# Side-chain changes in a minibinder for a colicin immunity protein

A tryptophan in a loop near the C-terminus marks one end of the binding site on this target, a colicin immunity protein from Pseudomonadota. From there the site runs across strands and loops that mix charged and nonpolar side chains. All structures and outcomes here come from model predictions rather than experiments.

Target sequence: MNIDHQRRYESPDDFFVLGGSVVMKVSADPAIAICVAAAEHGLVVARIEGGIWHNSGFEARLDCIWDGVDPPVDRRTTEQNNCAAADFVRSERKLHDAFVITAPPMAGWCSSYKPRKQ

Starting binder sequence: NSEEEEREFGYILYRARKPLKEVIEILHGDRKELLKEGLSPDEAREVIRERAKEKLKEVAKEFEGEDRELFLKFFDAFVNYIMSYFGEYYGYYQ

The predicted pose of the binder on its target:
């Protein structure tokens, strides 16, 4: 299933089921839930880009960017990082109502998008 | 527009996220100066689009091999991504 780029998503489960990292726009409450749940899905939140949702689409705001740790990172670091990511969204939701979450695997990608070999 | 293309774009945009933020920051400064010079918002946006393309060519040089090919595959999507910070609220690669 393709992600709808003209939609602001309201379900955190859609993020994990559809692979929403980088491309999915979500509301603030699902963004918080995604950040909190991401570690149990093996994901570290590396960046959040927030902004304003218009009928014509997402207005990205340079004053609403958060950077997390870069993988590879262990589970404990991931959990601490992702809690900070959730706190960022809680703080920003007063002014911004749409978010894009970049959540790579905490173990890291192999080159290009291909699965890691074991 | 497949699921594979979305994963590819997600990967390469993640890899480029730091230089892309720097480009956006520079271009925001450029936009401010263009407006001071008397360009309309629409005129400034078109100048910014052209400068974004030039800066993206430089960002592409930070990648090699398959990653550079992947970056270039999504070049127009990267232009759209940057322009989402400049009043074009459109999907990345539509």
């Amino acid at each position: 299933m393709n992600i709808d780029h003209q939609r602001r998503y309201e379900s955190p489960d859609d993020f994990f089921v559809l692979g929403g990292s980088v491309v999915m726009k979500v509301s603030a409450d699902p963004a918080i839930a995604i950040c909190v749940a991401a570690a149990e899905h093996g994901l570290v939140v590396a960046r959040i880009e927030g902004g304003i949702w218009h009928n014509s689409g997402f207005e990205a705001r340079l004053d609403c960017i958060w950077d997390g740790v870069d993988p590879p990172v262990d589970r404990r670091t991931t959990e601490q990082n992702n809690c900070a990511a959730a706190d960022f969204v809680r703080s920003e939701r007063k002014l911004h109502d749409a978010f894009v979450i970049t959540a790579p695997p905490m173990a890291g990608w192999c080159s290009s998008y291909k699965p890691r070999k074991q | 527009n497949s699921e594979e293309e979305e994963r590819e774009f997600g990967y390469i945009l993640y890899r480029a996220r730091k230089p892309l933020k720097e480009v956006i920051e520079i271009l925001h400064g450029d936009r401010k100066e263009l407006l001071k010079e008397g360009l309309s918002p629409d005129e400034a946006r078109e100048v910014i689009r052209e400068r974004a393309k030039e800066k993206l060519k430089e960002v592409a040089k930070e990648f090699e091999g398959e990653d550079r090919e992947l970056f270039l595959k999504f070049f127009d999507a990267f232009v759209n991504y940057i322009m989402s910070y400049f009043g074009e609220y459109y999907g990345y690669y539509q």

The 94-residue binder meets the target with helix 1, helix 3 and its final loop. Each variant alters the current lead, the best binder so far, beginning with the starting design. Its changes carry forward only if computed binding goes up.

## Tyrosine 14 to phenylalanine, glutamate 66 to phenylalanine, tyrosine 85 to leucine

Computed binding goes down sharply. In the current lead, Tyr14 sits against target Thr102, Pro104 and Trp109, Tyr85 hydrogen-bonds to target Glu49, and Glu66 has no steady partner. Leucine cannot make that hydrogen bond, a possible cause, but the variant has no reliable placement to inspect.

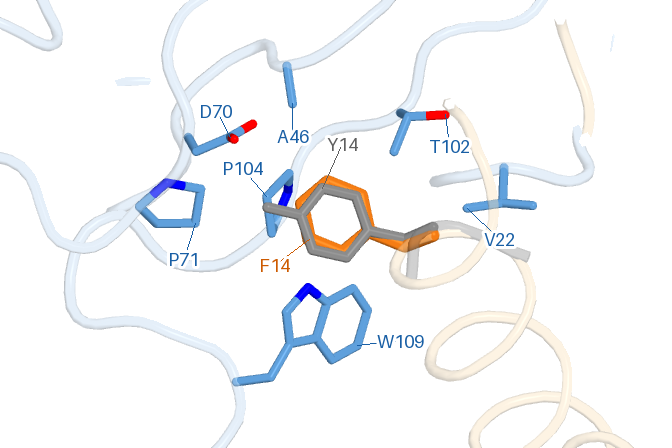
Tyrosine 14 to phenylalanine near target Thr102, Pro104 and Trp109, with the old side chain gray, the new one orange and target residues blue. Each close-up shows one of several predicted models, with close polar atoms joined by dashes; the description keeps to bonds found in a majority of the models.

## Arginine 17 to glutamate, histidine 28 to phenylalanine, tyrosine 89 to phenylalanine

This set is computed to be strongly unfavorable. Binder Arg17 forms a salt bridge with target Asp70, while binder His28 and Tyr89 rest on target loops. Reversing the charge plausibly turns attraction into repulsion, although the new complex is too uncertain to confirm it.

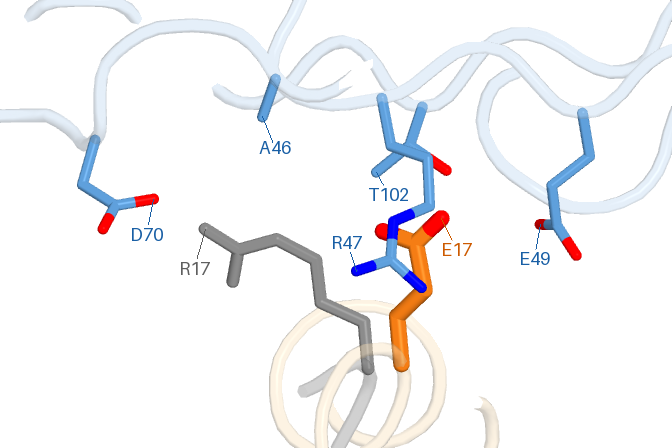
Arginine 17 to glutamate, laid onto the earlier pose, near target Arg47 and Asp70.

## Phenylalanine 9 to tyrosine, tyrosine 85 to glutamate

Computed binding falls a long way. Binder Tyr85 covers target Ala60, Arg61, Leu62 and Ile65 and bonds to target Glu49. Its replacement pairs with target Lys25 in a shifted pose, and binder residue 9 moves from target Val23 to Met1. An acid probably fits poorly among nonpolar residues and beside another acid.

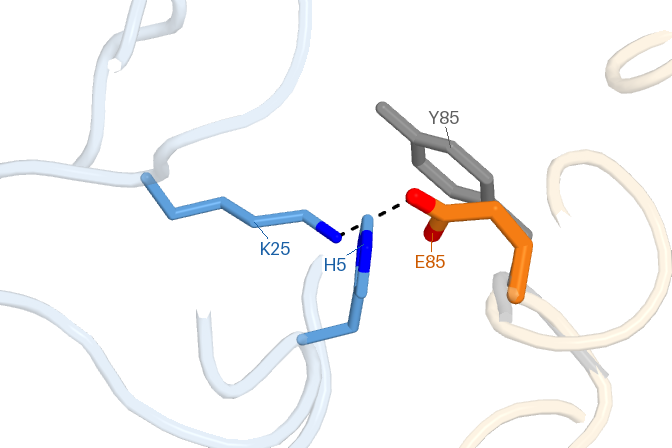
Tyrosine 85 to glutamate, with the old binder laid onto the new pose, near target His5 and Lys25.

## Phenylalanine 9 to tryptophan, leucine 13 to tryptophan

The pair is computed to be unfavorable. On binder helix 1, Trp13 keeps the contact with target Val22 and extends to target Glu49 and Thr102, but Trp9 only grazes target Val23, where phenylalanine sat closely. Two contacts further along the helix disappear, suggesting that the bulky rings disturb its seating.

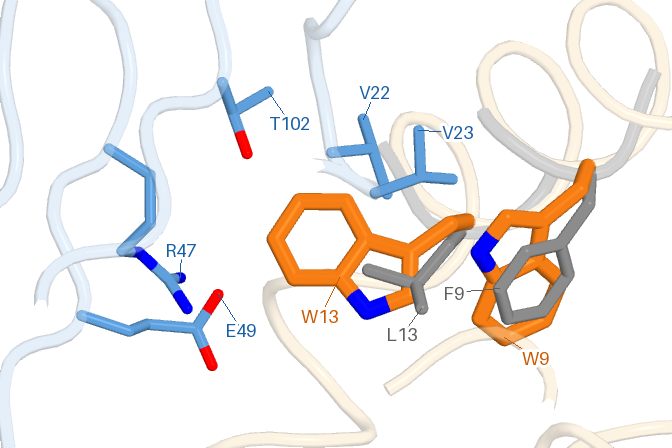
Phenylalanine 9 and leucine 13 to tryptophan, near target Val22, Val23 and Glu49.

## Glutamate 6 to leucine, glutamate 8 to lysine

Computed binding holds about level, so neither change is kept. Binder Leu6 settles against target Ile3, His5 and Val23, more closely than the glutamate did, while binder residues 8 and 11 both let go of target Tyr113. Gains and losses may cancel.

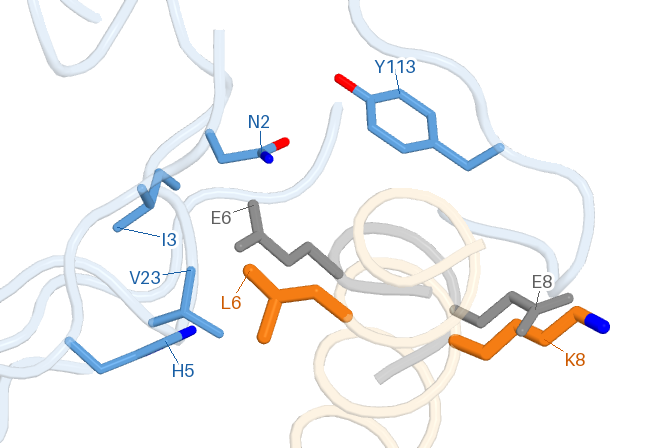
Glutamate 6 to leucine and glutamate 8 to lysine, with target Ile3, His5, Val23 and Tyr113.

## Arginine 17 to valine, lysine 21 to glycine

Together these send computed binding far down. Binder Arg17 and Lys21 form salt bridges with target Asp70 and Asp67, respectively. The variant finds no dependable pose, likely because both charges are gone, and glycine may also loosen helix 1.

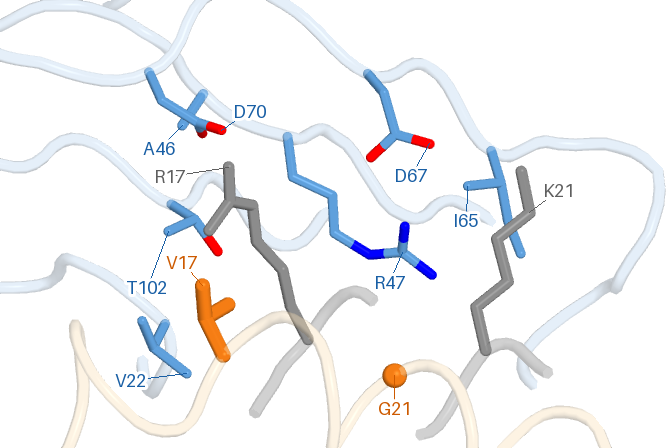
Arginine 17 to valine and lysine 21 to glycine, near target Arg47, Asp67 and Asp70.

## Isoleucine 24 to leucine, tyrosine 90 to histidine

Computed binding goes up, and this variant becomes the current lead. Binder Leu24 lies against target Leu62, as isoleucine did. In the binder's final loop, residue 90 trades a faint contact with target Gln6 for one with target Ser56. These contacts do not explain the gain.

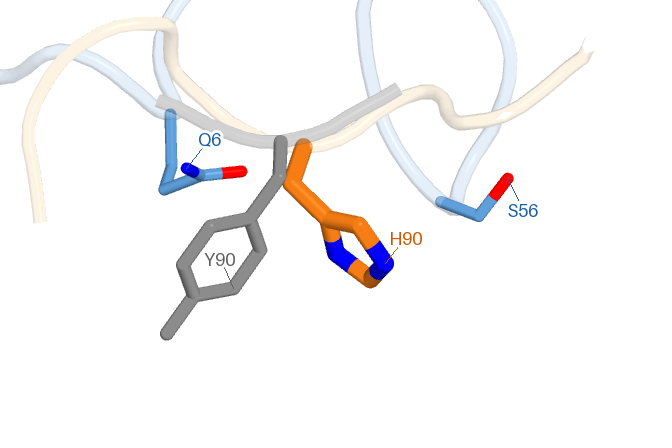
Tyrosine 90 to histidine, near target Gln6 and Ser56.

## Tyrosine 14 to tryptophan, lysine 18 to histidine

Here computed binding goes down. Binder Trp14 stays against target Thr102, Pro104 and Trp109, exchanging target Ala46 for Pro71. Binder His18, shorter than lysine and mostly uncharged, gives up the salt bridge to target Asp70. Either the larger ring or the missing charge could be responsible.

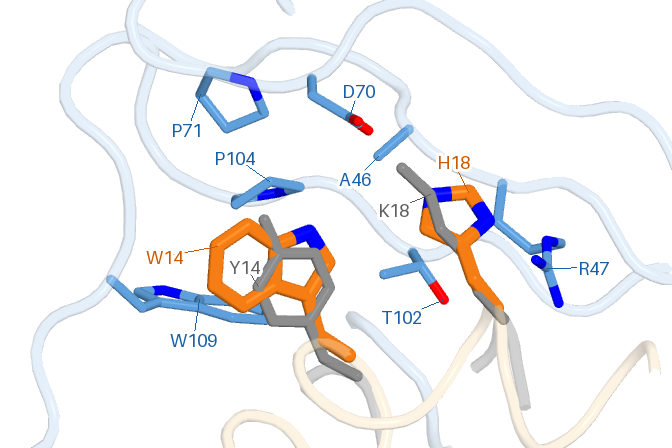
Tyrosine 14 to tryptophan and lysine 18 to histidine, near target Asp70, Pro71 and Trp109.

## Tyrosine 14 to threonine, tyrosine 89 to valine

The result is a large drop in computed binding. Binder Thr14 only skims the patch around target Trp109 that tyrosine covered. Binder Val89 keeps just Gly57 of the target's His54, Gly57, Phe58 and Glu59, and the pose shifts. Threonine may be too small to seat helix 1, though neither change is isolated.

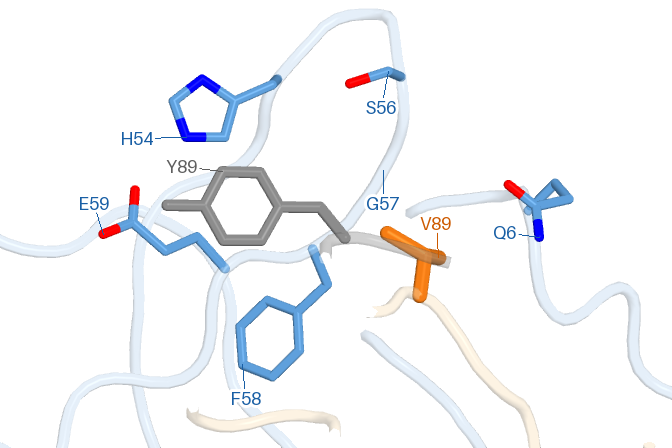
Tyrosine 89 to valine, near target His54, Gly57 and Phe58.

## Lysine 55 to leucine, tyrosine 89 to phenylalanine

Computed binding is essentially unchanged, and the current lead stays. Binder residue 55, on helix 2, has no steady target contact in either form. Binder Phe89 retains the tyrosine's packing and adds a backbone hydrogen bond to target Gly57, so the hydroxyl seems dispensable here.

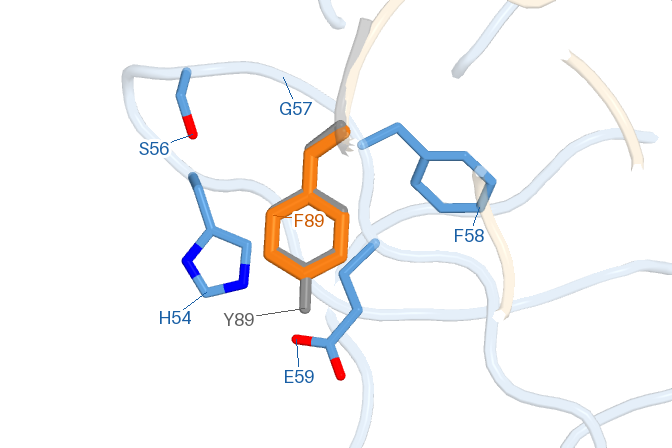
Tyrosine 89 to phenylalanine, near target His54, Gly57, Phe58 and Glu59.

## Glutamate 3 to lysine, leucine 24 to glutamate

This variant is computed to be highly unfavorable. Binder Glu3 hydrogen-bonds to the backbone of target Met1, and binder Leu24 meets target Leu62. Neither replacement finds a lasting partner, and the binder moves. Disturbing both ends of helix 1, with a charge now facing leucine, probably unseats it.

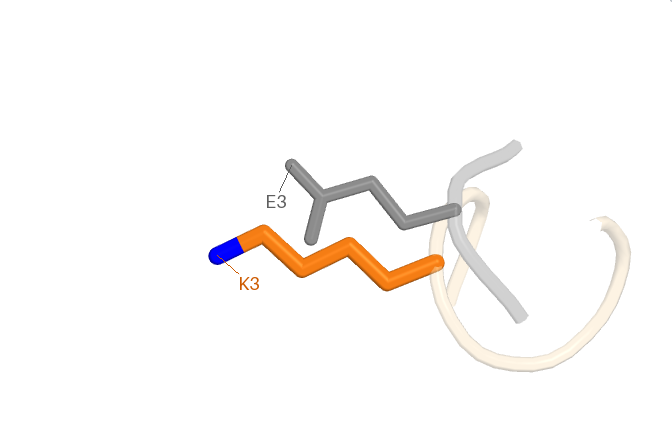
Glutamate 3 to lysine, with the old binder laid onto the new pose and no target residue near enough to draw.

## Tyrosine 14 to phenylalanine, lysine 21 to arginine, tyrosine 89 to histidine

With these three changes, computed binding goes down. Binder Phe14 still covers the patch around target Trp109, and binder His89 keeps the tyrosine's partners. Binder Arg21 preserves the salt bridge with target Asp67 but brings its positive charge close to target Arg47. That repulsion may contribute, though its effect cannot be separated from those of the other changes.

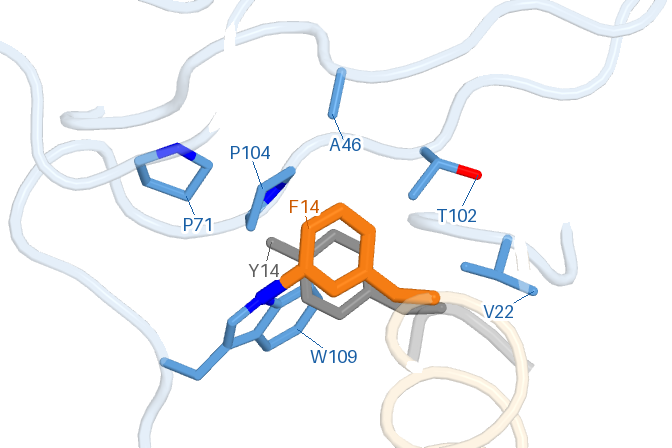
Tyrosine 14 to phenylalanine, near target Ala46, Pro71, Thr102, Pro104 and Trp109.

## Leucine 13 to isoleucine, tyrosine 81 to phenylalanine

Computed binding drops steeply. Binder residue 13 still touches target Val22, and binder Phe81 on helix 3 still lies against target Glu49, but without the tyrosine's hydrogen bond. A partly buried carboxylate needs donors, making the lost hydroxyl a plausible cause, although isoleucine may also contribute.

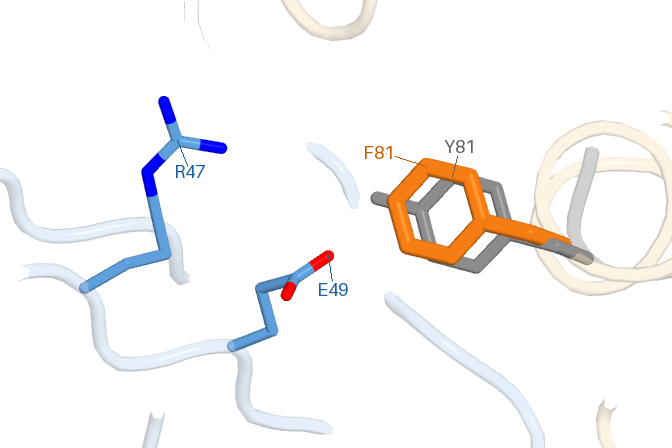
Tyrosine 81 to phenylalanine, near target Arg47 and Glu49.

## Histidine 28 to valine, tyrosine 89 to asparagine

These changes are computed to be very unfavorable. Binder Val28 preserves the contact with target Leu62, whereas binder Asn89 retains only target Gly57, losing target His54, Phe58 and Glu59. A small polar side chain may suit this loop poorly, and new contacts from binder Tyr92 and Tyr93 do not compensate.

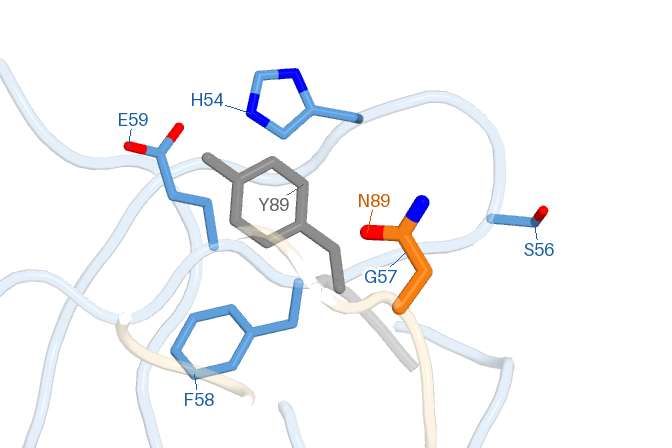
Tyrosine 89 to asparagine, near target His54, Gly57 and Phe58.

## Glycine 10 to alanine, tyrosine 89 to valine

The combination is computed to be favorable and becomes the current lead. Binder Ala10 presses on target Val22 and Trp109, which glycine hardly reached, and may also steady helix 1. Binder Val89 keeps the tyrosine's partners and adds a backbone hydrogen bond to target Phe58. Valine is thus tolerated, which points toward binder Thr14 as the trouble in the earlier valine variant.

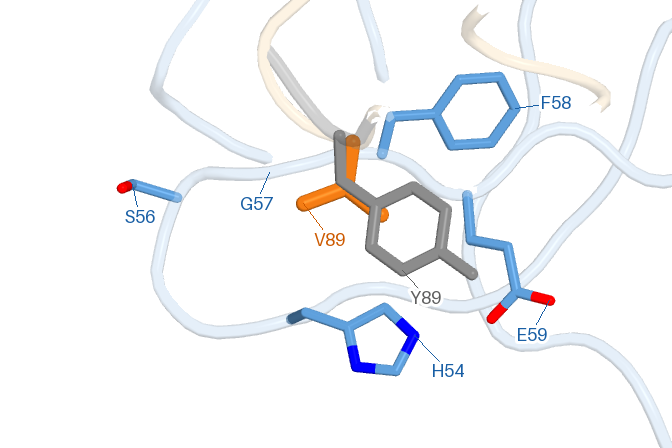
Tyrosine 89 to valine, beside target His54, Gly57, Phe58 and Glu59.

## Leucine 13 to phenylalanine, glutamate 88 to proline, tyrosine 93 to isoleucine

Computed binding goes up, and all three changes enter the current lead. Binder Pro88 nestles against target His54, Ser56 and Gly57, where glutamate had no steady contact, partly taking over from binder Val89. Binder Phe13 stays on target Val22, and binder residue 93 moves from target Val23 to His5. Proline may stiffen the loop usefully, but the credit cannot be divided.

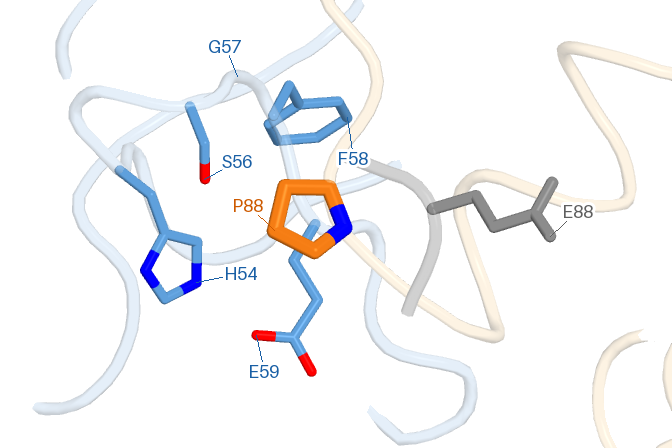
Glutamate 88 to proline, near target His54, Ser56 and Gly57.

## Leucine 24 to tyrosine, tyrosine 85 to alanine

With this pair, computed binding goes down. Binder Ala85 keeps only target Leu62, losing the tyrosine's wider packing and its hydrogen bond to target Glu49. Binder Tyr24 covers target Leu62 and Ile65 more fully than leucine did, but apparently cannot replace the ring on helix 3.

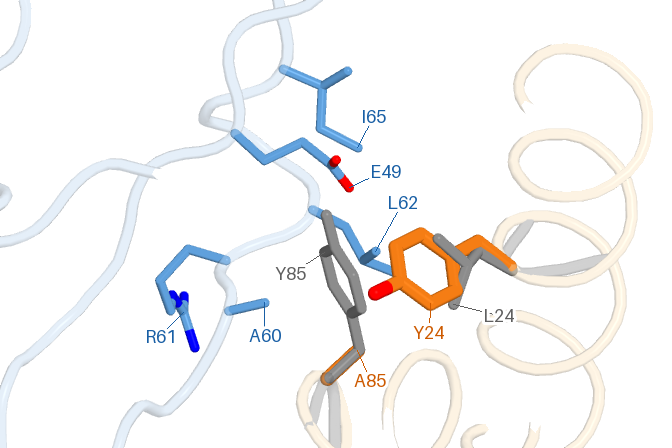
Tyrosine 85 to alanine and leucine 24 to tyrosine, near target Glu49, Leu62 and Ile65.

## Asparagine 1 to tyrosine, serine 84 to phenylalanine

Computed binding goes down by a wide margin. Binder Phe84 keeps the serine's backbone hydrogen bond to target Ala60 and adds contact with target Phe58. Binder Tyr1 turns a faint contact with target Asn2 into a hydrogen bond. However, binder Glu3 and Glu6 lose contacts with target Met1, His5 and Val23, which may explain part of the decline.

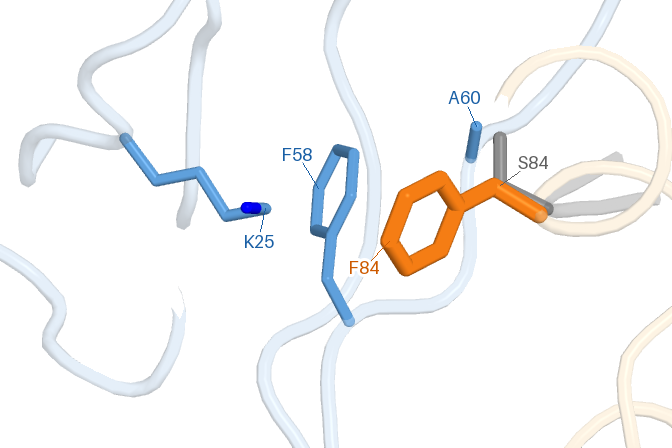
Serine 84 to phenylalanine, near target Lys25, Phe58 and Ala60.

## The combined changes

The best design overall carries glycine 10 to alanine, leucine 13 to phenylalanine, isoleucine 24 to leucine, glutamate 88 to proline, tyrosine 89 to valine, tyrosine 90 to histidine and tyrosine 93 to isoleucine. Its computed binding is far above that of the starting design, and its interface is predicted with confidence.

Final binder sequence: NSEEEEREFAYIFYRARKPLKEVLEILHGDRKELLKEGLSPDEAREVIRERAKEKLKEVAKEFEGEDRELFLKFFDAFVNYIMSYFGPVHGYIQ

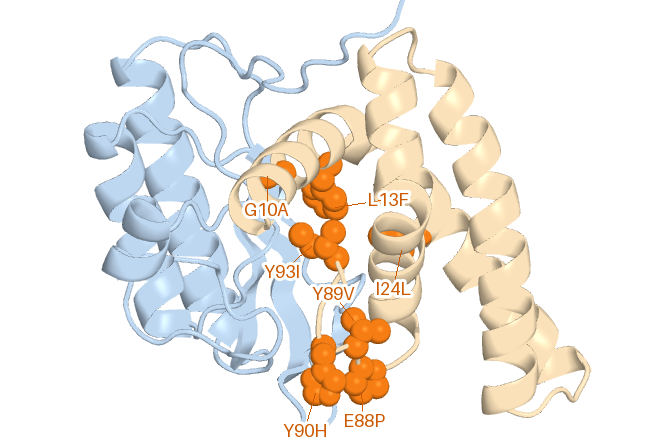
The final complex, with the target pale blue, the binder pale orange and side chains that differ from the start as orange spheres.

## What this target wants from a binder

On helix 1, the predictions favor alanine at 10 against target Val22 and Trp109, phenylalanine at 13, and tyrosine at 14 over target Thr102, Pro104 and Trp109. They also favor positive side chains at binder positions 17, 18 and 21, facing target Asp70 and Asp67.

On helix 3, they favor tyrosines at 81 and 85, both hydrogen-bonded to target Glu49. In the final loop, they favor proline at 88 and a nonpolar or aromatic residue at 89, following the target from His54 to Glu59.

Computed binding goes down in variants that remove those positive charges or the hydroxyls facing target Glu49, shrink binder residue 14, place an acid at 24 or 85, or put tryptophans at both 9 and 13. Because every variant combines changes, each preference remains an inference.